Substitutions in a minibinder against ADP-ribose pyrophosphatase

The surface this binder covers is a stretch of beta sheet and neighbouring loops on ADP-ribose pyrophosphatase from the Terrabacteria group. The binder, 86 residues long, meets it mainly with its own strands. Every structure here is predicted, and every verdict on binding comes from scoring those predictions, not from measurement.

Target sequence: MRAGVGAIVVDGGRVLLLRRNKEPEAGLWGIQGGAVEFGETVEAAARRELEEELGVGCEIVGLLGVTDHILPEEGAHWVSPVFLAKIGPGGTPRNAEPEKHSEIGWFDLDGLPEGVTLPTRSAVTLLRERRERKDRADARDGRGL

Starting binder: MSSDEKPVSGELYPKEEAEKVIREFAKELGRDPEEFVEMAKKNGLIKRLRRGGKIYYVAFIEQGDNVFILIVEEDADEEEEEEEEQ

Co-folded model of the target and the binder:
């Protein structure tokens, strides 16, 4: 299988991660995601996965990028769109699938846990690049903080 | 909210429908439909295809009896005009 979908939830400079219980990458912290099911779009799949994993509705902000990963252990080449998301109004995220994940946590982008999944590394990179582009654009327009 | 959200089209199709989706997209780009389908199948992911001030990512990924089709359009802030690859 070579296609997936990912979503990274952000709030106030922090990202929401779940600690994996199962291989591959058991014990590592990761973004939310999974397979696209027949009959849904990638954005709908991302929203569904977020609600299943976090127990709350989420808002898709937009696409961060398309990740293109080669996993030598699996002999696989993965292609996954990765979305930026926010918790819906009044929502409180939780570990809604405790058989799949052992912990949930918010982490500053400057203080990520030592062990993160490969998709999480890529999503954080894309998120940082998006913020840098926005910061440069705001500076040019005089709209910076 | 997101001010520059771009169109994203991605889902699983039966194989016959997947090729029709890619053929129609190729026609929109002014590309030969059959050559484009073969290129998409060969590469699995076509990256940074430039057309008319846009950049596209096109995935054609077989998954059992279905095909995952992803089409992502971005604006080309660093404009590099690319007419044809033929």

Each step makes substitutions in the incumbent, the best binder so far, and is judged against it.

1. What comes of E5V/G10A/E11K/F68Y? In the binder's first strand, Gly10 forms a backbone hydrogen bond with the target's Val42. Phe68, in the fourth strand, rests on the target's Ala3, Val36 and Val42, while Glu5 and Glu11 only graze the surface.

Result: The variant is far inferior by the score, and no reliable pose emerges. A methyl at position 10 may crowd the backbone pairing, or the tyrosine hydroxyl may suit its nonpolar surroundings poorly. The starting design stays.

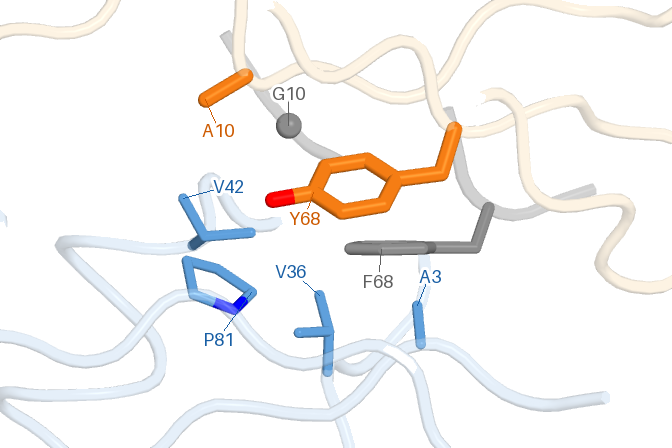
F68Y and G10A beside the target's Ala3, Val36, Val42 and Pro81, with old side chains gray, new ones orange and target residues blue. Throughout, dashed lines are the polar contacts of just the one model drawn; the text counts only contacts that most of the models share.

2. How does G10S/Y13N/L45F/A59V fare? Gly10 bonds to the target's Val42, and Leu45, in a loop, lies against the target's Asp68 and Val79. The strand residues Tyr13 and Ala59 brush the target's Phe38 and Val79, respectively.

Result: By the score it is far inferior, again without a trustworthy pose. Both variants so far add a side chain at position 10, which raises suspicion, though the larger residues at 45 and 59 could also crowd the interface.

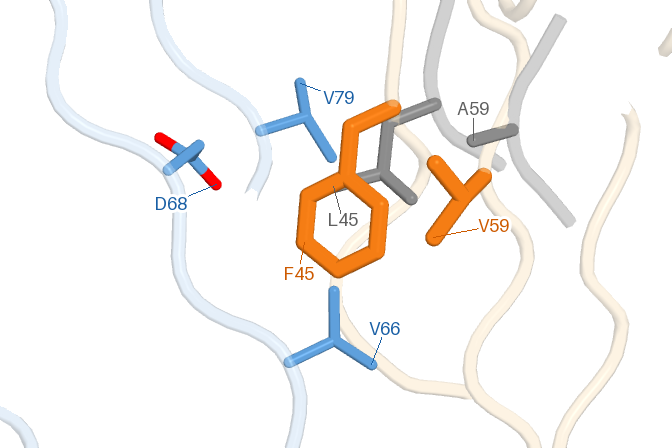
L45F and A59V near the target's Val66, Asp68 and Val79.

3. What about D75P/E82V? Neither Asp75, in the fourth strand, nor Glu82, in the third helix, touches the target consistently.

Result: This design is far superior by the score and becomes the incumbent. The new residues make no lasting contact either, but the binder's Lys6 now leans on the target's Leu63 and Leu64 and hydrogen-bonds to the Leu64 backbone. The effect appears indirect: proline's rigidity or the removal of two negative charges may change how the binder settles.

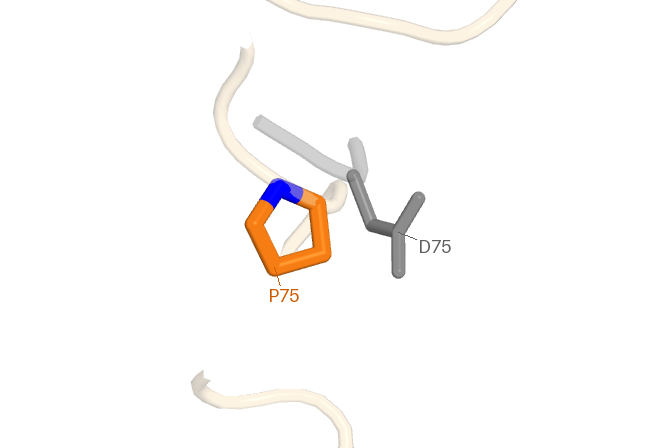
D75P, with no target residue close enough to draw.

4. Where does P7K/E19I/L45G/I61V lead? Pro7 in the first strand and Glu19 in the first helix lack regular contacts. Leu45 touches the target's Asp68 and Val79, and third-strand Ile61 touches its Met1, Arg2 and Val79.

Result: Superior by the score, this becomes the new incumbent. Val61 keeps the same partners, and Gly45 only skims the target. The binder's Lys47 loses its salt bridge to the target's Asp68, but its Ile46 now lies against the target's Val66 and Thr67 and makes a backbone hydrogen bond to Asp68. Glycine may let the loop reseat itself, although no substitution is tested alone.

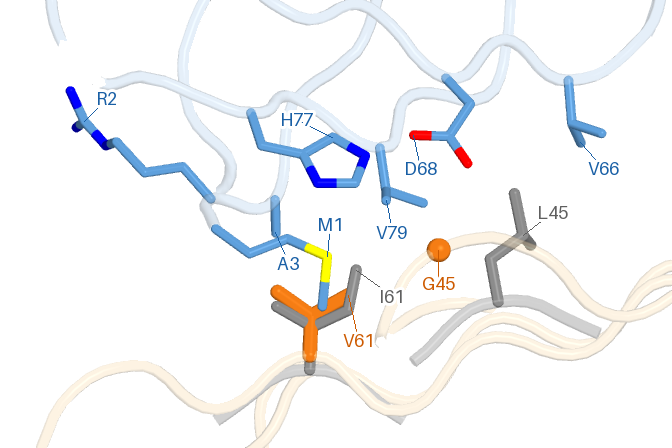
I61V and L45G among the target's Met1, Arg2, Ala3, Val66, Asp68, His77 and Val79.

5. What follows from E11Q/E79D? Glu11, in the first strand, grazes the target's Glu40 and Thr41. Glu79, in the third helix, has no stable contact.

Result: The score is about level, so the incumbent stays. Gln11 remains peripheral and Asp79 finds no partner, suggesting that the charge at 11 matters little. The binder's Ile46 loses the contacts it has just gained, so those alone may not explain step 4.

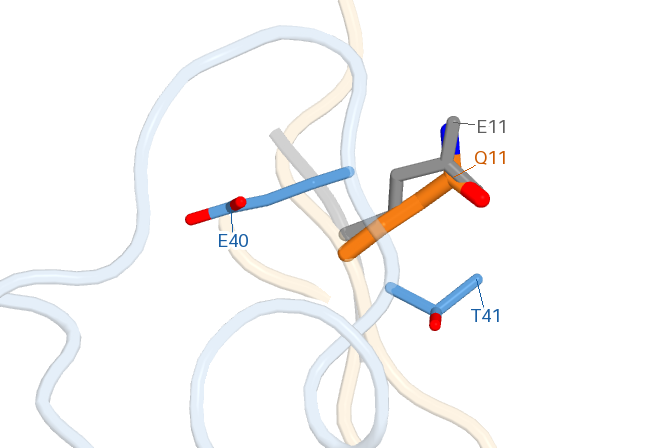
E11Q beside the target's Glu40 and Thr41.

6. How does V61A/E78D compare? Val61 sits against the target's Met1, Arg2 and Val79, whereas Glu78, in the third helix, makes no regular contact.

Result: The pair is inferior by the score. Of those three partners, Ala61 keeps only Met1. Elsewhere, the binder's Ile46 loses its hydrogen bond, and its Phe68 and Val72 slip off the target's Val36 and Val66, respectively. Alanine is probably too short to fill the space, loosening the nearby packing.

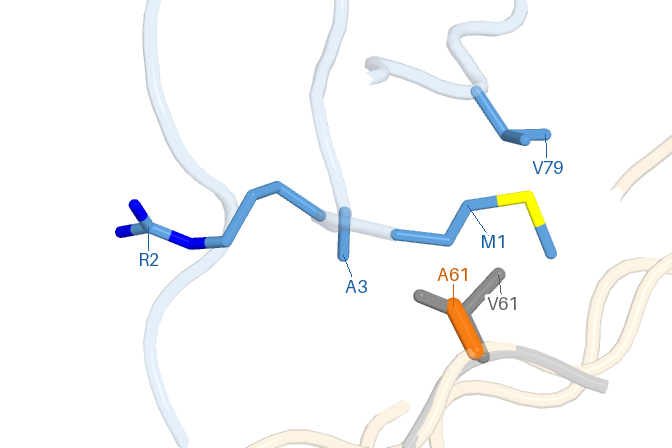
V61A with the target's Met1, Arg2, Ala3 and Val79.

7. What happens with K6P/L12A/F68L/E78Q? Lys6, in a loop, holds the target's Leu63 and Leu64, though it lies near the like-charged Arg133. First-strand Leu12 covers the target's Glu37 and Phe38, Phe68 covers its Ala3, Val36 and Val42, and Glu78 has no fixed partner.

Result: The design comes out far inferior by the score, with no dependable pose. Proline cannot donate a hydrogen bond, and the smaller residues at 12 and 68 offer less nonpolar surface. Any of these losses could be responsible.

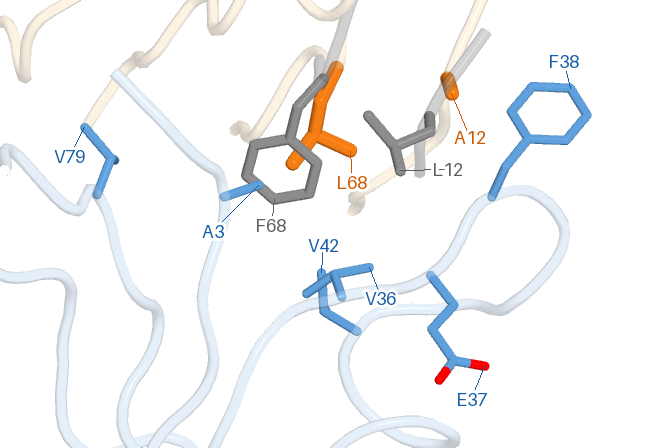
F68L and L12A near the target's Ala3, Val36, Glu37, Phe38, Val42 and Val79.

8. And L12K/G44D/N66D/E78L? Leu12 and fourth-strand Asn66 both touch the target's Phe38, with Leu12 also on Glu37. Gly44, in a loop, brushes the target's Met1, and Glu78 has no consistent contact.

Result: This set proves far inferior by the score. Lys12 hydrogen-bonds to the backbone of the target's Val36 but leaves Glu37, and both it and Asp66 still touch Phe38. Asp44 and Leu78 make only glancing contacts. Placing two charges against an aromatic ring plausibly costs more than the new bond repays.

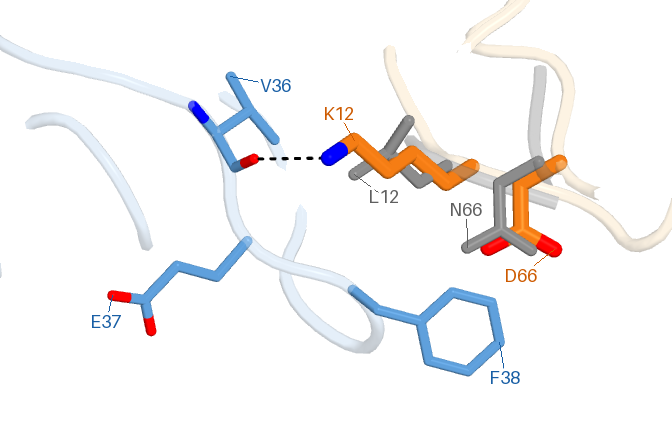
L12K and N66D beside the target's Val36, Glu37 and Phe38.

9. What does G45R/E62L/N66H/L70F do? Gly45 skims the target's Asp68 and nearby residues, and third-strand Glu62 skims its Met1. In the fourth strand, Asn66 touches the target's Phe38 and Leu70 its Pro81.

Result: By the score, the variant is inferior. Arg45 forms a salt bridge with the target's Asp68, and Phe70 spreads over its Val42, Leu63, Val66 and Pro81, while Leu62 and His66 keep the old partners. However, the binder's Lys6 loses its hydrogen bond and its hold on the target's Leu63, and Ile46 leaves the target's Val66. The added bulk may shift the binder out of its seat.

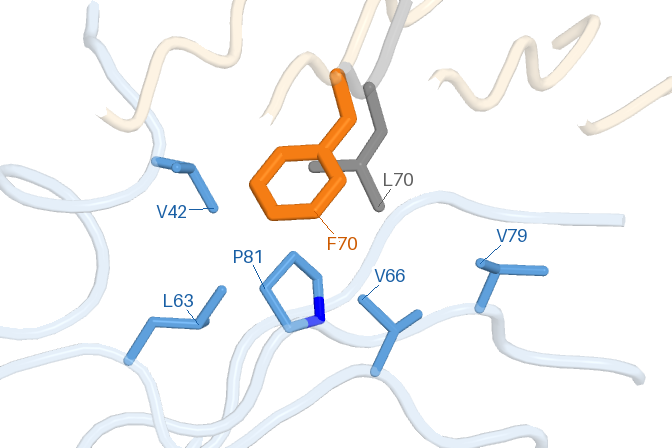
L70F among the target's Val42, Leu63, Val66, Val79 and Pro81.

10. How does the loop take G44W/I46S? Gly44 lightly touches the target's Met1. Ile46 lies across the target's Val66, Thr67, Asp68 and Val79, with a backbone hydrogen bond to Asp68.

Result: The outcome is far inferior by the score. Trp44 settles against Met1, but Ser46 holds no lasting contact, and the binder's Val72 comes off the target's Val66. A small polar side chain probably cannot cover these valines, though tryptophan may also distort the loop.

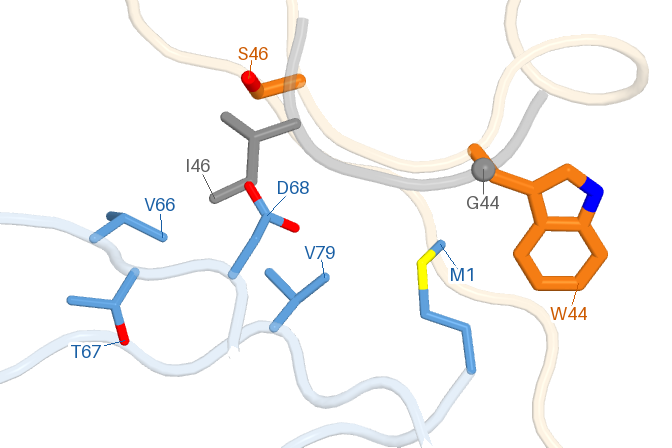
I46S and G44W near the target's Met1, Val66, Thr67, Asp68 and Val79.

11. What of E11Q/F60W? Glu11 brushes the target's Glu40 and Thr41, and Phe60, in the third strand, brushes its Met1.

Result: The design is neither superior nor inferior by the score, and the incumbent stays. Both new residues keep the same faint contacts. These positions seem marginal enough to accept conservative changes.

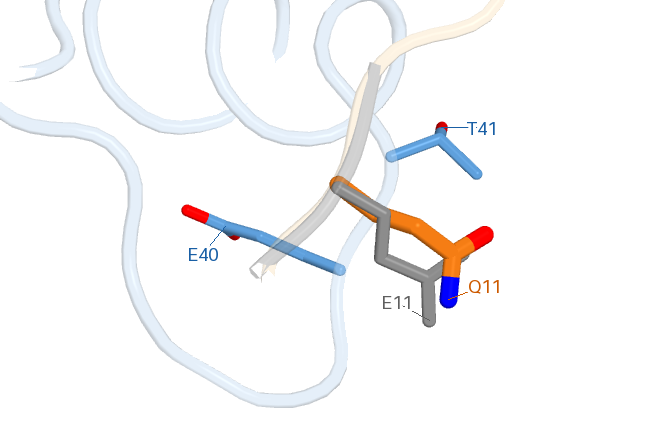
E11Q next to the target's Glu40 and Thr41.

12. Where does K6H/P14I/Y57F/E78K land? Lys6 touches the target's Leu63 and bonds to its Leu64 backbone. First-strand Pro14 rests on the target's Phe38, third-strand Tyr57 rests on its Val66, and Glu78 has no regular partner.

Result: It is inferior by the score. Ile14 and Phe57 preserve their contacts and Lys78 gains none, but His6 no longer holds the target. That loss is the likeliest cause, perhaps because histidine lacks lysine's long, flexible chain.

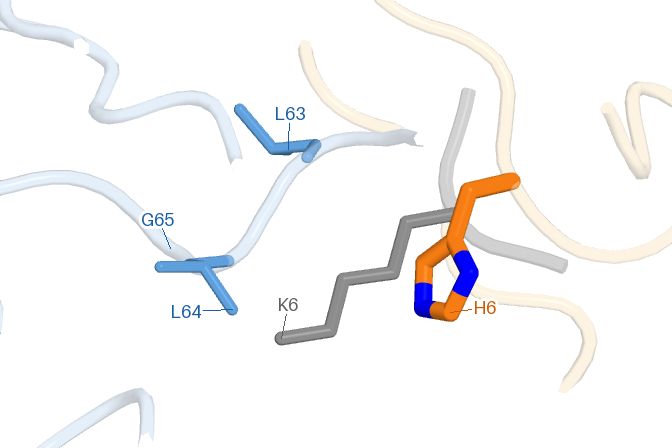
K6H beside the target's Leu63, Leu64 and Gly65.

13. What becomes of the first strand with V8E/G10Y? Val8 nestles against the target's Leu63 and Phe83, and Gly10 pairs with the backbone of its Val42.

Result: Far inferior by the score, this variant has no credible pose. Glutamate would bring a charge onto a nonpolar patch, and tyrosine would put a large ring where two backbones meet. Either could be enough.

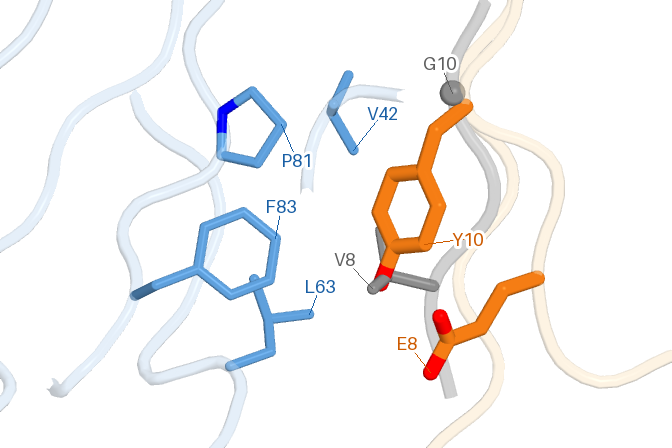
G10Y and V8E near the target's Val42, Leu63, Pro81 and Phe83.

14. How about V8S/E11W? Val8 contacts the target's Leu63 and Phe83, while Glu11 grazes its Glu40 and Thr41.

Result: This pair is also far inferior by the score. Trp11 lies along the target's Gly39, Glu40 and Thr41, but Ser8 hardly reaches its partners. The binder's Gly10 loses its hydrogen bond, and its Leu12 and Pro14 lose the target's Glu37 and Phe38, respectively. The strand seems to peel away, whether because serine anchors it poorly or because tryptophan levers it up.

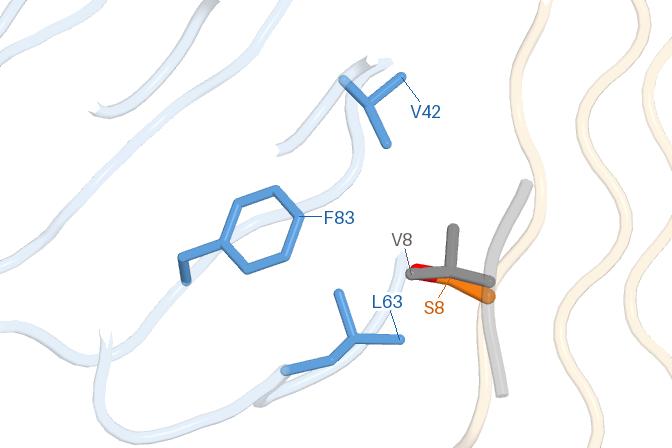
V8S with the target's Val42, Leu63 and Phe83.

15. What follows from G10A/V61I? Gly10 bonds to the target's Val42, and Val61 touches its Met1, Arg2 and Val79.

Result: The score marks it as far inferior, and no reliable pose forms. Isoleucine occupies position 61 in earlier designs that do dock, so suspicion falls mainly on Ala10. Even one methyl group may be too much at this close backbone approach.

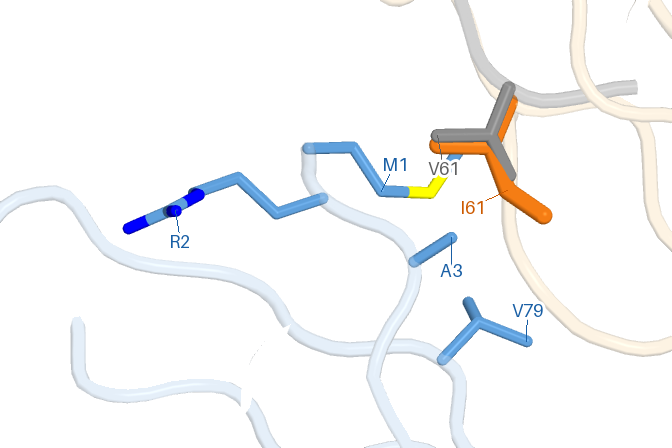
V61I beside the target's Met1, Arg2, Ala3 and Val79.

16. How does E11V/F60Y/V61A/F68L perform? Glu11 and Phe60 touch the target only lightly. Val61 meets the target's Met1, Arg2 and Val79, and Phe68 meets its Ala3, Val36 and Val42.

Result: By the score it is far inferior, with no convincing pose. The Ala61 variant in step 6 still docks, whereas both Leu68 variants do not. Shrinking positions 61 and 68 together probably leaves the interface underfilled.

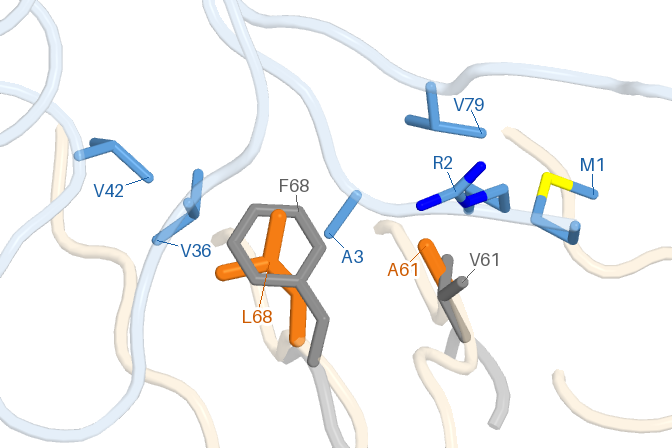
V61A and F68L among the target's Met1, Arg2, Ala3, Val36, Val42 and Val79.

17. What comes of G10A/E11T/E62K/E78P? Gly10 pairs with the target's Val42. Glu11 brushes the target's Glu40 and Thr41, Glu62 brushes its Met1, and Glu78 has no steady partner.

Result: The variant is far inferior by the score and cannot be placed with confidence. Proline may disturb the third helix, but the simpler reading is that, like every replacement of Gly10, this one obstructs the backbone pairing.

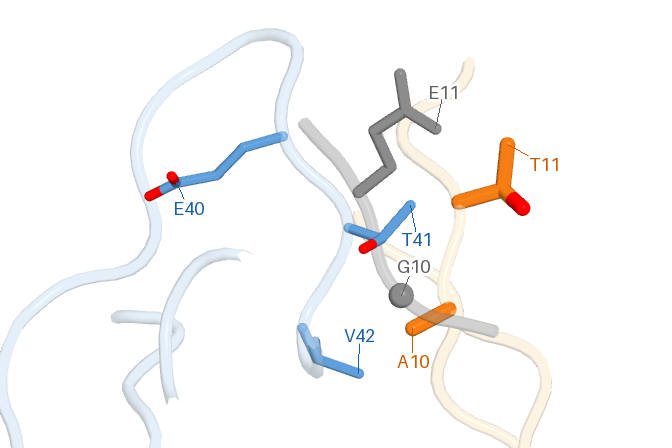
G10A and E11T near the target's Glu40, Thr41 and Val42.

18. What does G45L/V67I bring? Gly45 skims the target's Met1, Asp68, His77 and Val79. Val67, in the fourth strand, has no regular contact.

Result: The design is inferior by the score. Leu45 only brushes the target's Asp68, and Ile67 gains nothing. The binder's Lys47 recovers its salt bridge and Asn43 reaches the target's Met1, but Ile46 loses its hydrogen bond and its hold on the target's Val66 and Thr67. This largely reverses the loop changes of step 4, supporting the inference that glycine lets the loop sit more favorably.

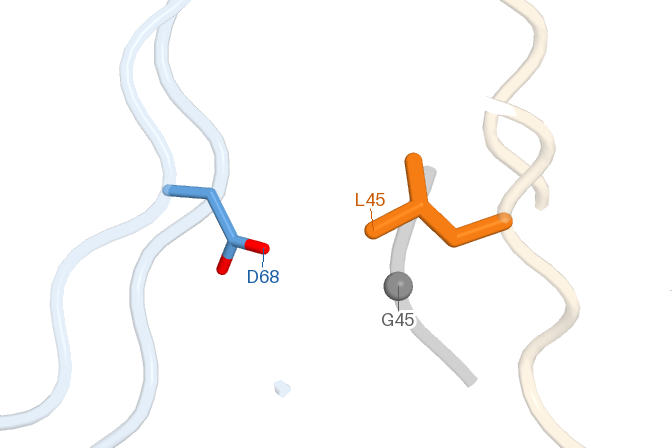
G45L beside the target's Asp68, with the old binder laid onto the new pose.

The best design is the incumbent from step 4, carrying P7K/E19I/L45G/I61V/D75P/E82V. It is far superior to the start by the score, and its interface is predicted with confidence.

Final binder: MSSDEKKVSGELYPKEEAIKVIREFAKELGRDPEEFVEMAKKNGGIKRLRRGGKIYYVAFVEQGDNVFILIVEEPADEEEEVEEEQ

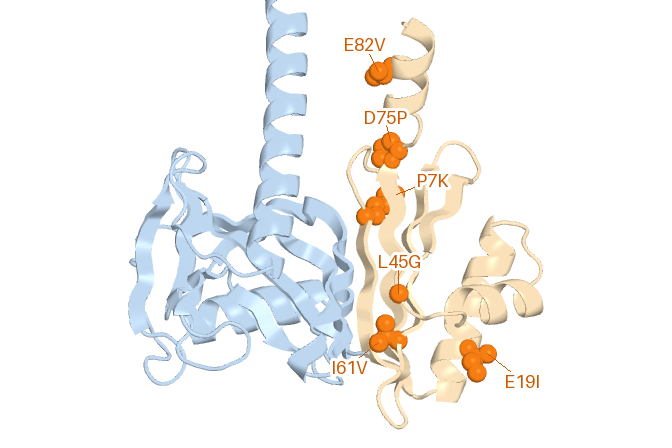
The whole final complex, with the target pale blue, the binder pale orange and side chains that differ from the start as orange spheres.

What does this target want from a binder? The predictions favor a first strand that lies close against it, with glycine at 10 pairing with the target's Val42. Around that glycine they favor nonpolar side chains: Val8 on the target's Leu63 and Phe83, and Leu12 and Pro14 on its Phe38. Lys6 adds a hydrogen bond to the target's Leu64 backbone.

Across the sheet, they favor an aromatic Phe68 over the target's Ala3, Val36 and Val42, a branched Val61 by its Val79, and a flexible Gly45 beside a hydrophobic Ile46. The binder's Tyr57, Leu70 and Val72 complete the packing, and its Gln63 bonds to the target's Ala3 backbone. Pro75 and Val82 are worth keeping as a pair, although neither holds a steady contact.

Since substitutions always come in groups, the cautions are inferences. The predictions disfavor any side chain at 10, polar or charged residues on the nonpolar patches, and smaller residues at 61 or 68. They also disfavor trading the binder's backbone hydrogen bonds to the target for extra bulk or a salt bridge to its Asp68.